# Which antibody side chains suit the Arg11 face of a Spirochaetota cupin domain?

The residue to look at first is an arginine on a short helical stretch of the target. It is long and positively charged, with a flat end that can meet acids and aromatic rings alike. It belongs to the (S)-ureidoglycine aminohydrolase cupin domain-containing protein from unclassified Spirochaetota. The binder was an antibody Fv, with heavy chain HC and light chain LC.

Target sequence: MDRISVEKLNRGEREVKGIDTWDIWEKEPSEFDWSYVDEEHCYIIEGLARIETADGTVEIKKGDYVVFPVGLKCKWKVIKRIKKYFRFE

Starting design: VH: EVQLVESGGGLVQPGGSLRLSCVASGFEKGKSETNWVRQAPGKGLEWLSYISGIRNDTYYADSVKGRFTISRDNAKNSMYLQMNSLRAEDTAVYYCVRYRVTLRIDGSLDEEASWGQGTLVTVSS VL: DIVMTQSPLSLPVTPGEPASISCRSSQSLLSNGYNSLDWYLQKPGQSPQLLIYLASNRASGVPDRFSGSGSGTDFTLKISRVEAEDVGVYYCMQDLLPETFGQGTRLEIK

Backbone model:
Amino acid sequence: MDRISVEKLNRGEREVKGIDTWDIWEKEPSEFDWSYVDEEHCYIIEGLARIETADGTVEIKKGDYVVFPVGLKCKWKVIKRIKKYFRFE
Amino acid sequence: EVQLVESGGGLVQPGGSLRLSCVASGFEKGKSETNWVRQAPGKGLEWLSYISGIRNDTYYADSVKGRFTISRDNAKNSMYLQMNSLRAEDTAVYYCVRYRVTLRIDGSLDEEASWGQGTLVTVSS
Amino acid sequence: DIVMTQSPLSLPVTPGEPASISCRSSQSLLSNGYNSLDWYLQKPGQSPQLLIYLASNRASGVPDRFSGSGSGTDFTLKISRVEAEDVGVYYCMQDLLPETFGQGTRLEIK
Repeated sequence: MDRISVEKLNRGEREVKGIDTWDIWEKEPSEFDWSYVDEEHCYIIEGLARIETADGTVEIKKGDYVVFPVGLKCKWKVIKRIKKYFRFE
Repeated sequence: EVQLVESGGGLVQPGGSLRLSCVASGFEKGKSETNWVRQAPGKGLEWLSYISGIRNDTYYADSVKGRFTISRDNAKNSMYLQMNSLRAEDTAVYYCVRYRVTLRIDGSLDEEASWGQGTLVTVSS
Repeated sequence: DIVMTQSPLSLPVTPGEPASISCRSSQSLLSNGYNSLDWYLQKPGQSPQLLIYLASNRASGVPDRFSGSGSGTDFTLKISRVEAEDVGVYYCMQDLLPETFGQGTRLEIK
């Protein structure tokens, strides 16, 4: 996977993945650069962010299951205070 | 077989509070999302809130956010809905709902849903 | 929020005849190959009970005269031969957070 993946998960999918056992990350509105040395899987619980990449901007929000690929370089723009479950692979 | 029993409904004045209880039998403790759903007399179903199975993260519909609080006591196999600042439009039958999902060996999902019998809340002067 | 729209809202049926209920969502309910749509029946005086999950799977104990189909945004519940015990209100529901219900279809014997 070379690009950010954004999907929805139904109740069964959330339970099978066990996403509510993952680590939590929260961030107030802000901007920062990030480089992914590992693949991140996350589920957005609250908020809104825009992720700027070389290939364009991806919006992520409440209810999105997001995969950030290894090697991705991006700018995070947190628009509304965000909370997500996450894990690295 | 899984059964859910709600209690705690009744008549309350506007501005008042009630605490609803939901007791489960036959459920294993842990990993189920548990929800509250209500139905005003003669109306359809309205989702109100849920609590996640493990971490106890909570979500609320805008209509009740700030006034209602969902919680769980796994030792008692119970879930609660604390309702404060009640309004006439909160008059409804309140249901607790639990879902159980099993991943089968062939990769398909098997789902069950358990609804309680409901408990009536009437908010009236 | 995903809006769920049912049609018809009232469905009088003669016993023994088929019935069909439509549910349309404002957004696709497709999620990793799953159509994330459930059907419930609320019989008179009872709490809702699950009939169909993931668009087409019958819940435990549900007679095979009930079937679900559809994909994406358009879904159908069919009853091949309506029986008197099938009267009640049918709801579609999606669980791509937050959970939302259709407005309901009242099935009655005429």

Nothing here was measured at the bench; the structures and the rankings are all computed.

Residues are numbered sequentially along each chain as shown. The arginine is target Arg11. Around it lie target Gly12, Glu13, Arg14, Glu15 and Val16, with the Lys8 to Asn10 loop on one side and Asp20 and Tyr85 further off. In the starting model, HC Glu33, LC Asp95 and LC Glu99 formed salt bridges with Arg11, and HC Tyr99 lay against it. Each variant below changed the working design, meaning the best one so far.

## CDR-L3, CDR-L1 and HC Tyr99 around the helix

The first variant paired two mutations, HC Leu109 to Met and LC Asp95 to Gly. Together they were predicted to impair binding, so the working design stayed as it was. HC Leu109 had rested on target Gly12, while LC Asp95 had touched Asn10, paired its charge with Arg11 and made a backbone hydrogen bond to Arg14. The variant's model was too uncertain to read new contacts from. Glycine has no side chain to offer Arg11, which may have contributed, but the pair cannot be separated.

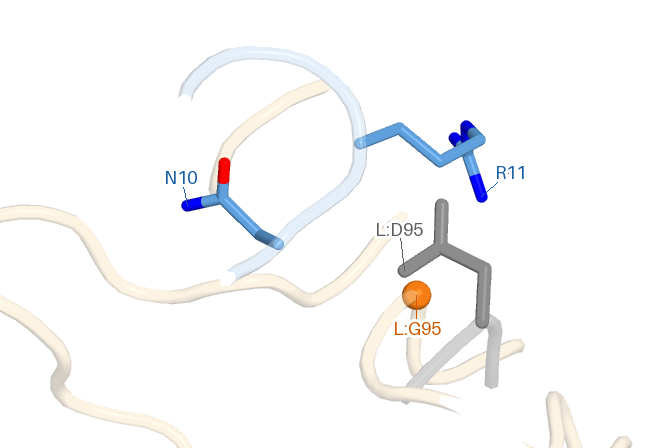
LC Asp95 to Gly, shown with target Asn10 and Arg11; the old side chain is gray, the new one orange and the target blue. Only one of the repeated predictions is pictured each time, with dashes for its possible hydrogen bonds; the discussion ignores those that don't recur across predictions.

The next variant carried LC Ser36 to Leu, in CDR-L1. It was expected to be a weaker binder, and the mutation was dropped. Ser36 had made a hydrogen bond to target Asn10 and sat against it. No reliable placement emerged for the leucine, but a bulkier, nonpolar side chain probably suits a polar asparagine poorly.

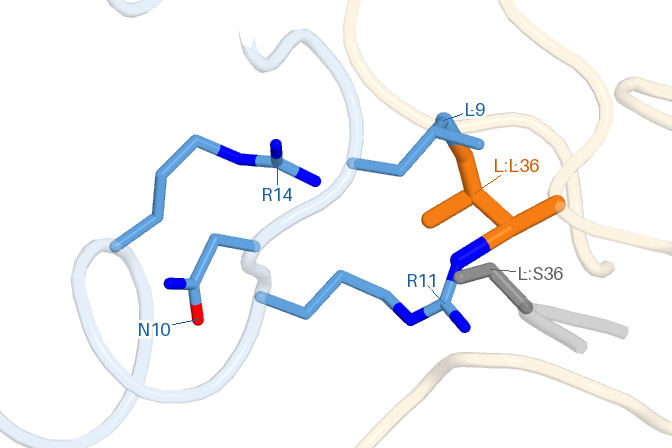
LC Ser36 to Leu, with target Leu9, Asn10, Arg11 and Arg14 drawn.

HC Tyr99 to Glu, in CDR-H3, ranked lower by prediction, and the tyrosine was kept. Its ring had lain against target Arg11. On paper, a glutamate could pair with that arginine, but the model gave no trustworthy pose showing it do so. The likely cost was the aromatic surface, and target Glu15 nearby is a possible source of repulsion.

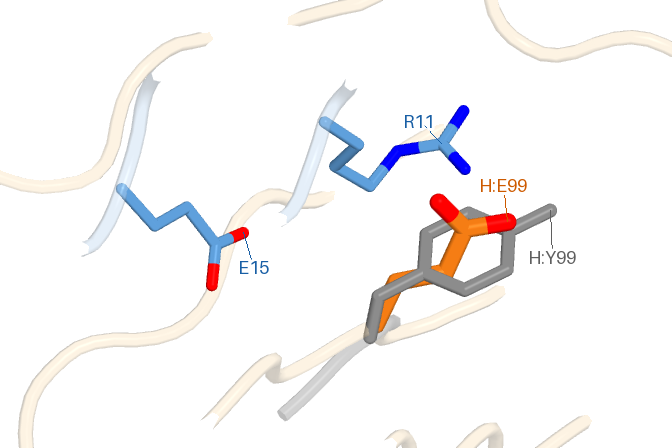
HC Tyr99 to Glu, laid onto the earlier design's pose, with target Arg11 and Glu15 drawn.

With LC Ser31 to Ala, in CDR-L1, the modelled interaction got weaker, and the serine stayed. Ser31 had used its side chain for hydrogen bonds to the backbone of target Lys8 and to Glu13. Alanine cannot make either bond, which plausibly explains the drop, although the variant's own pose was unclear.

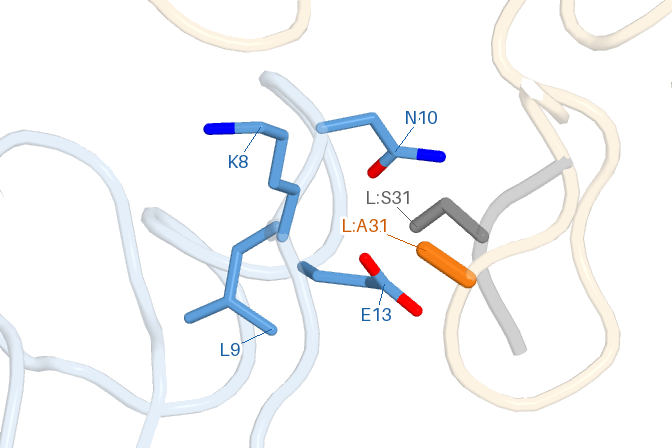
LC Ser31 to Ala, with target Lys8, Leu9, Asn10 and Glu13 drawn.

HC Tyr99 to Phe left predicted binding about level, so the working design did not change. The phenylalanine still lay against target Arg11, while HC Arg55 lost its contacts with the side chains of Asp20 and Tyr85. Read beside the glutamate variant, this suggests that the ring matters at position 99 and the hydroxyl matters little.

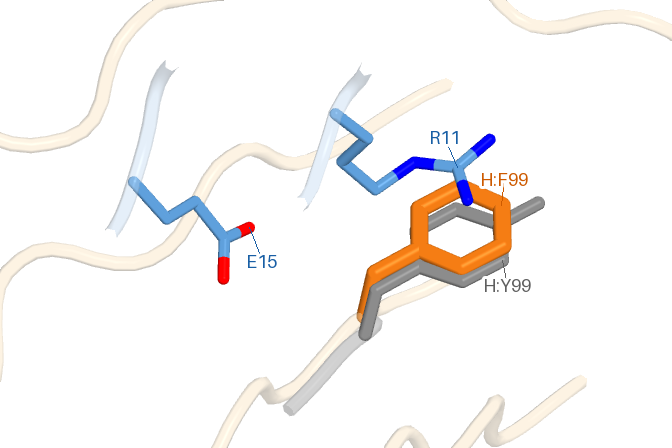
HC Tyr99 to Phe, with target Arg11 and Glu15 drawn.

## From CDR-H2 across CDR-H3 to the light chain

Another variant combined HC Ser52 to Arg, in CDR-H2, with HC Leu109 to Phe, in CDR-H3. The pair was predicted to improve binding, and both mutations were carried forward. Ser52 had only touched target Asp20; Arg52 formed salt bridges with Glu15 and Asp20. Phe109 kept the contact with Gly12 and added Val16. Elsewhere, HC Lys31 gained contacts with Glu15, while HC Asp57 lost its salt bridge with Lys83 and HC Tyr59 its contact with Ile45. A positive charge among acids and a larger nonpolar ring beside valine both make sense, but the gain belongs to the pair.

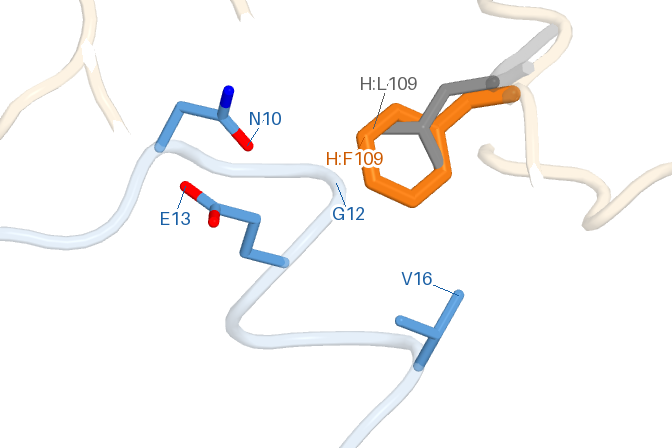
HC Leu109 to Phe, with target Asn10, Gly12, Glu13 and Val16 drawn.

HC Arg100 to Asp, in CDR-H3, was predicted to diminish binding by a large margin, and the arginine was retained. Arg100 had no lasting contact with the target, and the variant had no dependable pose. The mutation reverses a charge, but the contacts do not explain why that cost so much.

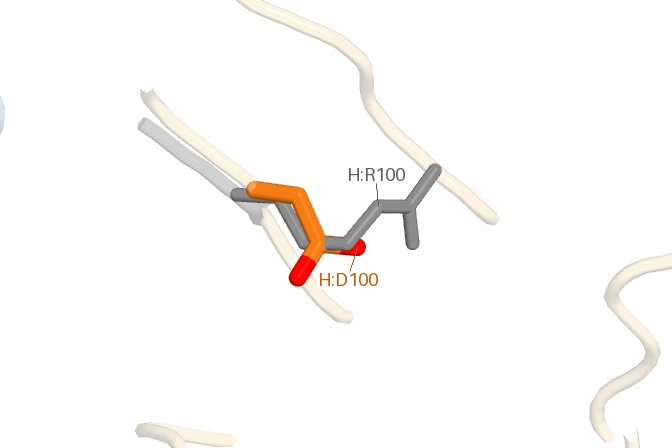
HC Arg100 to Asp, laid onto the earlier design's pose, with no target residue close enough to be drawn.

LC Leu96 to Trp, in CDR-L3, was expected to be a stronger binder, and it joined the working design. Leucine had touched target Lys8, Leu9 and Asn10; tryptophan kept Lys8 and Asn10 but not Leu9. New salt bridges appeared from HC Lys65 to Glu46 and from LC Asp1 to Lys62, and HC Val101 reached Arg11. HC Lys31 lost its hydrogen bond to the backbone of Glu15, and HC Glu33 no longer crowded the like-charged Glu15. A broad aromatic surface probably suits the lysine side chain here, though the distant changes may also have helped.

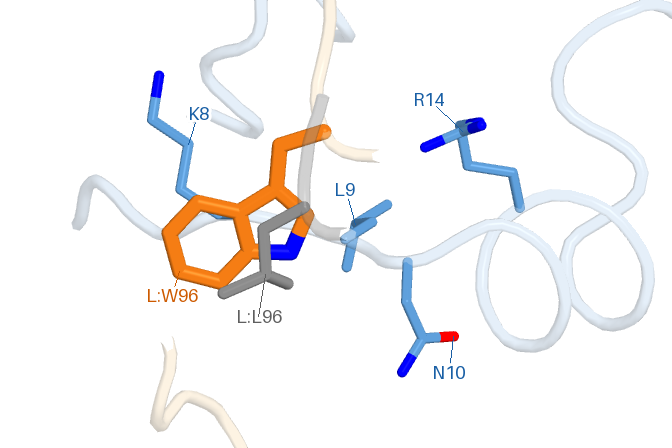
LC Leu96 to Trp, with target Lys8, Leu9, Asn10 and Arg14 drawn.

With HC Gly53 to Ala, in CDR-H2, the modelled interaction got stronger, and the alanine was kept. Both residues made only slight contact with target Asp20, so the visible differences were in the neighbors. HC Tyr50 gained a hydrogen bond to Tyr85, and HC Arg52 gained side-chain hydrogen bonds to the backbone of Ile19 and Asp20 and moved away from the like-charged Arg14. HC Arg55 lost its bonds to the backbone of Asp20 and Trp22. Alanine is small enough to fit, but its own contacts do not account for the improvement.

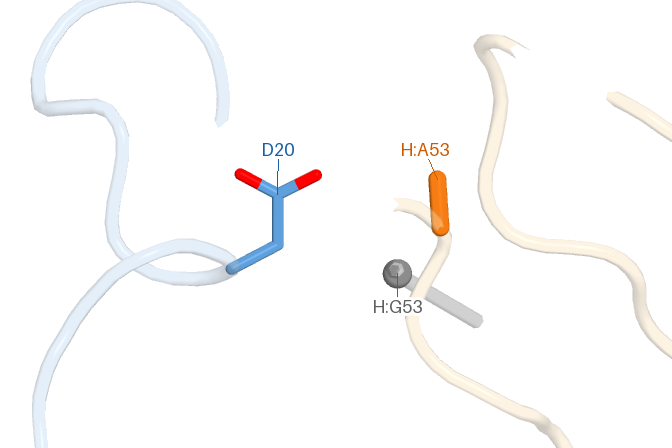
HC Gly53 to Ala, with target Asp20 drawn.

## CDR-L1, CDR-L3 and the Tyr85 side

LC Ser31 to Ile and LC Asp95 to Gly were then introduced together. This variant ranked far lower by prediction, and neither mutation was adopted. Ser31 had bonded to the backbone of target Lys8 and rested against that residue. Asp95 had touched Asn10 and Arg11, with hydrogen bonds to the backbone of Arg11 and, from its own backbone, to Arg14. The new pose was not reliable. Two polar side chains were lost at once, a plausible cause, but the shares of the blame are unknown.

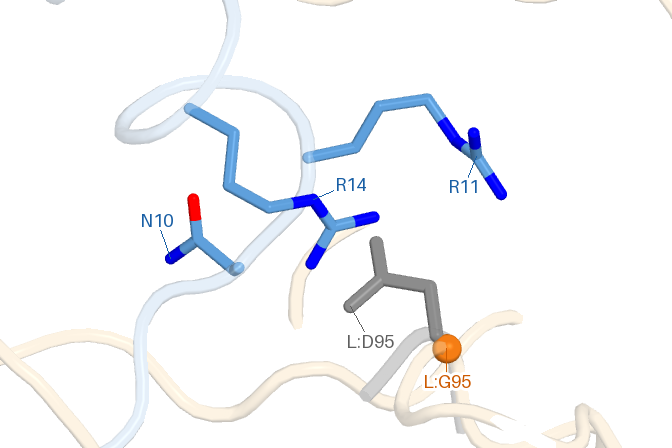
LC Asp95 to Gly, laid onto the earlier design's pose, with target Asn10, Arg11 and Arg14 drawn.

LC Leu97 to Ile, in CDR-L3, was predicted to impair binding, and leucine remained. Leu97 had rested on target Ile45 and Lys62, whereas Ile97 touched Tyr43 instead. HC Arg52 gained a salt bridge with Asp20, evidently without making up the difference. Both residues are nonpolar, so the difference in side-chain shape is the likelier reason.

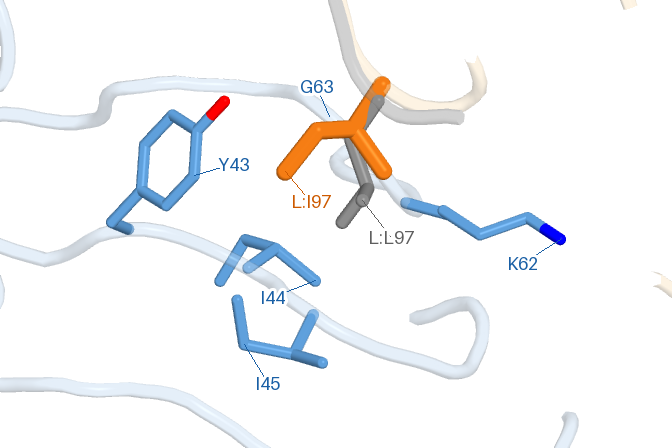
LC Leu97 to Ile, with target Tyr43, Ile44, Ile45, Lys62 and Gly63 drawn.

HC Tyr50 to Leu, in CDR-H2, was expected to be a much weaker binder, and the working design kept its tyrosine. Tyr50 had been hydrogen-bonded to target Tyr85; Leu50 made no stable target contact. HC Arg52 also lost its bonds to the backbone of Ile19, Asp20 and Trp22 and again came close to Arg14. A new salt bridge between HC Glu33 and Arg14 did not offset this. Leucine cannot hydrogen-bond through its side chain, which probably accounts for part of the loss.

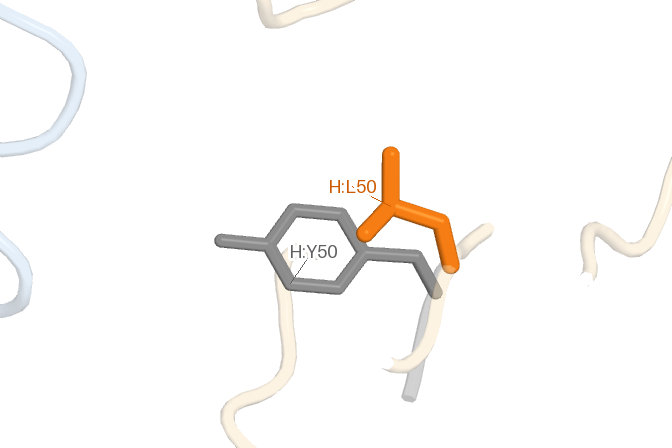
HC Tyr50 to Leu, with the old binder laid onto the new pose and no target residue close enough to be drawn.

HC Glu111 to Phe, in CDR-H3, was predicted to boost binding, and the phenylalanine was carried forward. Glu111 had made only marginal contact with target Gly12, despite the positive charge of Arg11 close by. Phe111 lay against both Arg11 and Gly12. LC Asp95 regained a salt bridge with Arg11, and HC Tyr59 touched Glu46. The added aromatic surface is a reasonable explanation.

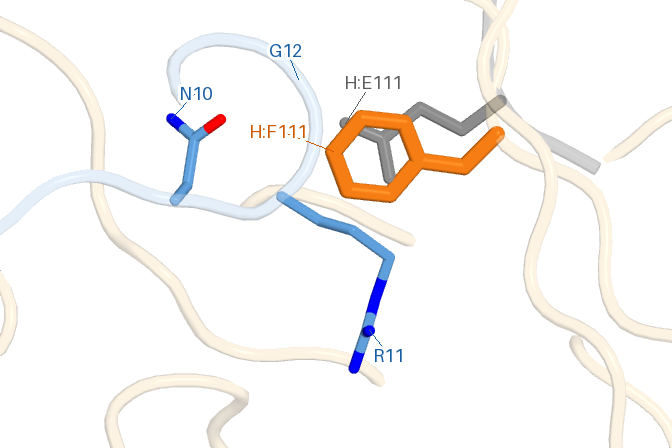
HC Glu111 to Phe, with target Asn10, Arg11 and Gly12 drawn.

## The outer edge of CDR-H1 and the light-chain loops

HC Glu28 to Asp, in CDR-H1, ranked about the same by prediction, so it was not adopted. Neither side chain had a lasting contact with the target, and the negative charge was preserved. Little change is what one would expect.

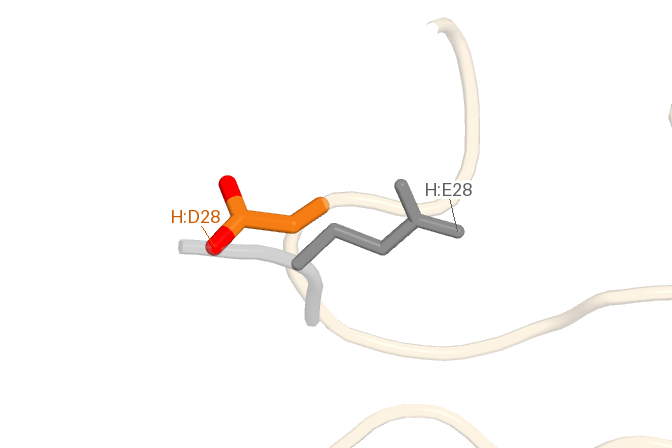
HC Glu28 to Asp, with no target residue close enough to be drawn.

LC Ser36 to Ala left the modelled interaction essentially unchanged, and the serine stayed. By this stage Ser36 only grazed target Asn10, and alanine did the same, while LC Asp95 gained a salt bridge with Arg14. Set against the earlier leucine, this suggests that a small residue is tolerated here and that the hydroxyl is not essential.

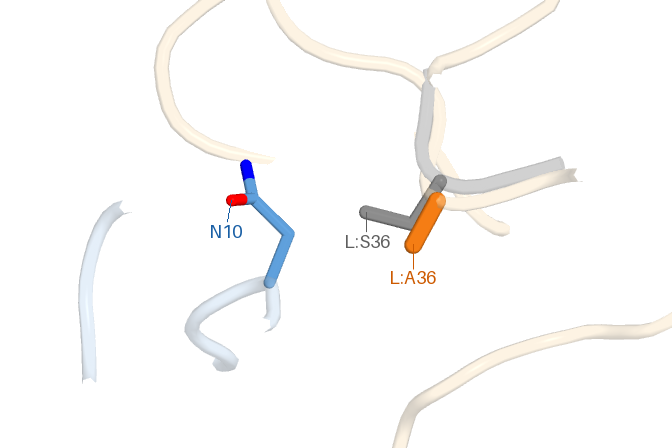
LC Ser36 to Ala, with target Asn10 drawn.

With LC Trp96 to Ala, predicted binding diminished greatly, and tryptophan was kept. Trp96 had lain against target Lys8; Ala96 made no lasting contact. HC Tyr59 lost its hydrogen bond to Lys62, and a new contact between LC Ser36 and Asn10 was no substitute. Alanine is probably too small to replace the aromatic surface.

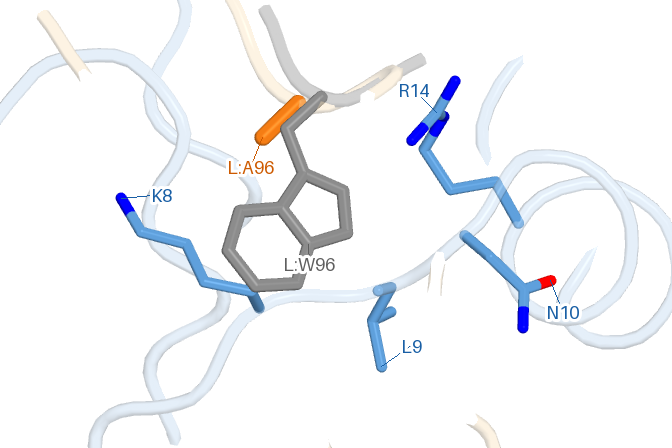
LC Trp96 to Ala, with target Lys8, Leu9, Asn10 and Arg14 drawn.

LC Tyr34 to Asn, in CDR-L1, was tested together with LC Asp95 to Glu, in CDR-L3. The pair was expected to be a far weaker binder, and both mutations were rejected. Tyr34 had rested on target Glu13, which Asn34 hardly reached. Glu95 kept the side-chain bond to the backbone of Arg11 and the backbone bond to Arg14, but lost the salt bridge and the close contact with Arg11. The smaller residue at 34 and the longer acid at 95 may both have hurt; this variant cannot say which mattered more.

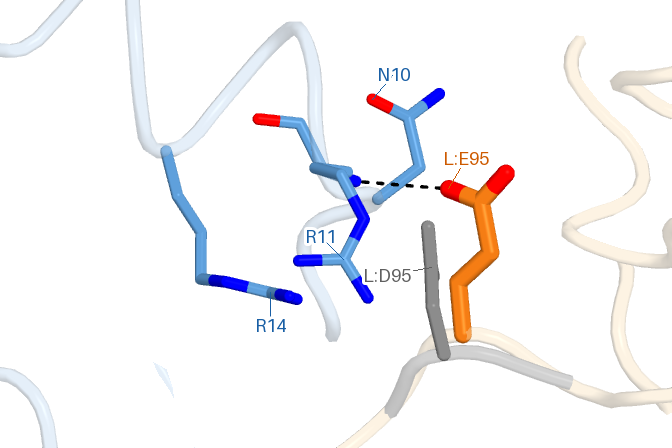
LC Asp95 to Glu, with target Asn10, Arg11 and Arg14 drawn.

## The finished interface

The best design overall carried HC Ser52 to Arg, HC Gly53 to Ala, HC Leu109 to Phe, HC Glu111 to Phe and LC Leu96 to Trp. It was predicted to bind far better than the start, with a confidently modelled interface.

Final design: VH: EVQLVESGGGLVQPGGSLRLSCVASGFEKGKSETNWVRQAPGKGLEWLSYIRAIRNDTYYADSVKGRFTISRDNAKNSMYLQMNSLRAEDTAVYYCVRYRVTLRIDGSFDFEASWGQGTLVTVSS VL: DIVMTQSPLSLPVTPGEPASISCRSSQSLLSNGYNSLDWYLQKPGQSPQLLIYLASNRASGVPDRFSGSGSGTDFTLKISRVEAEDVGVYYCMQDWLPETFGQGTRLEIK

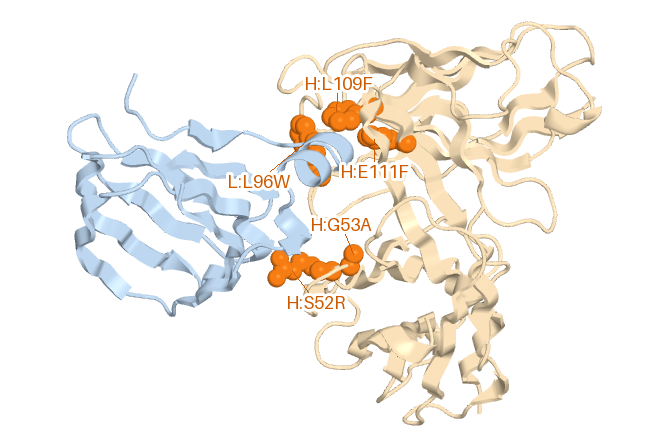
The whole final complex, with the target pale blue, the binder pale orange and the side chains that differ from the start shown as orange spheres.

## What this target wants from a binder

The predictions favor surrounding target Arg11 with both rings and acids. HC 99 should be aromatic, with Tyr and Phe about equal and Glu worse. HC 111 favored Phe over Glu, so an acid near Arg11 is not automatically useful. In the final model, LC Asp95 and LC Glu99 supplied the light chain's negative charge. Every replacement at LC 95 ranked lower, but always alongside a second mutation, so keeping Asp is sensible rather than proven.

Beside Gly12 and Val16, a large nonpolar residue at HC 109 looks suitable. Phe arrived there together with HC Arg52, so neither can claim the gain alone. Arg52 does suit the acidic and backbone-rich stretch from Ile19 to Trp22, provided it stays clear of Arg14. Next to it, HC 53 favored Ala over Gly, and HC 50 needs Tyr, predicted to bond with Tyr85, rather than Leu.

On the light chain, position 96 wants a broad aromatic side chain over Lys8: Trp outranked Leu, and Ala fared far worse. LC 97 favored Leu over Ile. LC 31 should stay a small polar Ser, since Ala ranked lower and Ile did badly in a pair. LC 36 should stay small, whether Ser or Ala. Keeping Tyr at LC 34 is prudent, though it was tested only in a pair.

Things to avoid are acid at HC 99, bulk at LC 36 and the loss of aromatic surface at LC 96. HC Arg100 is also best left alone, even though no target contact explains its importance.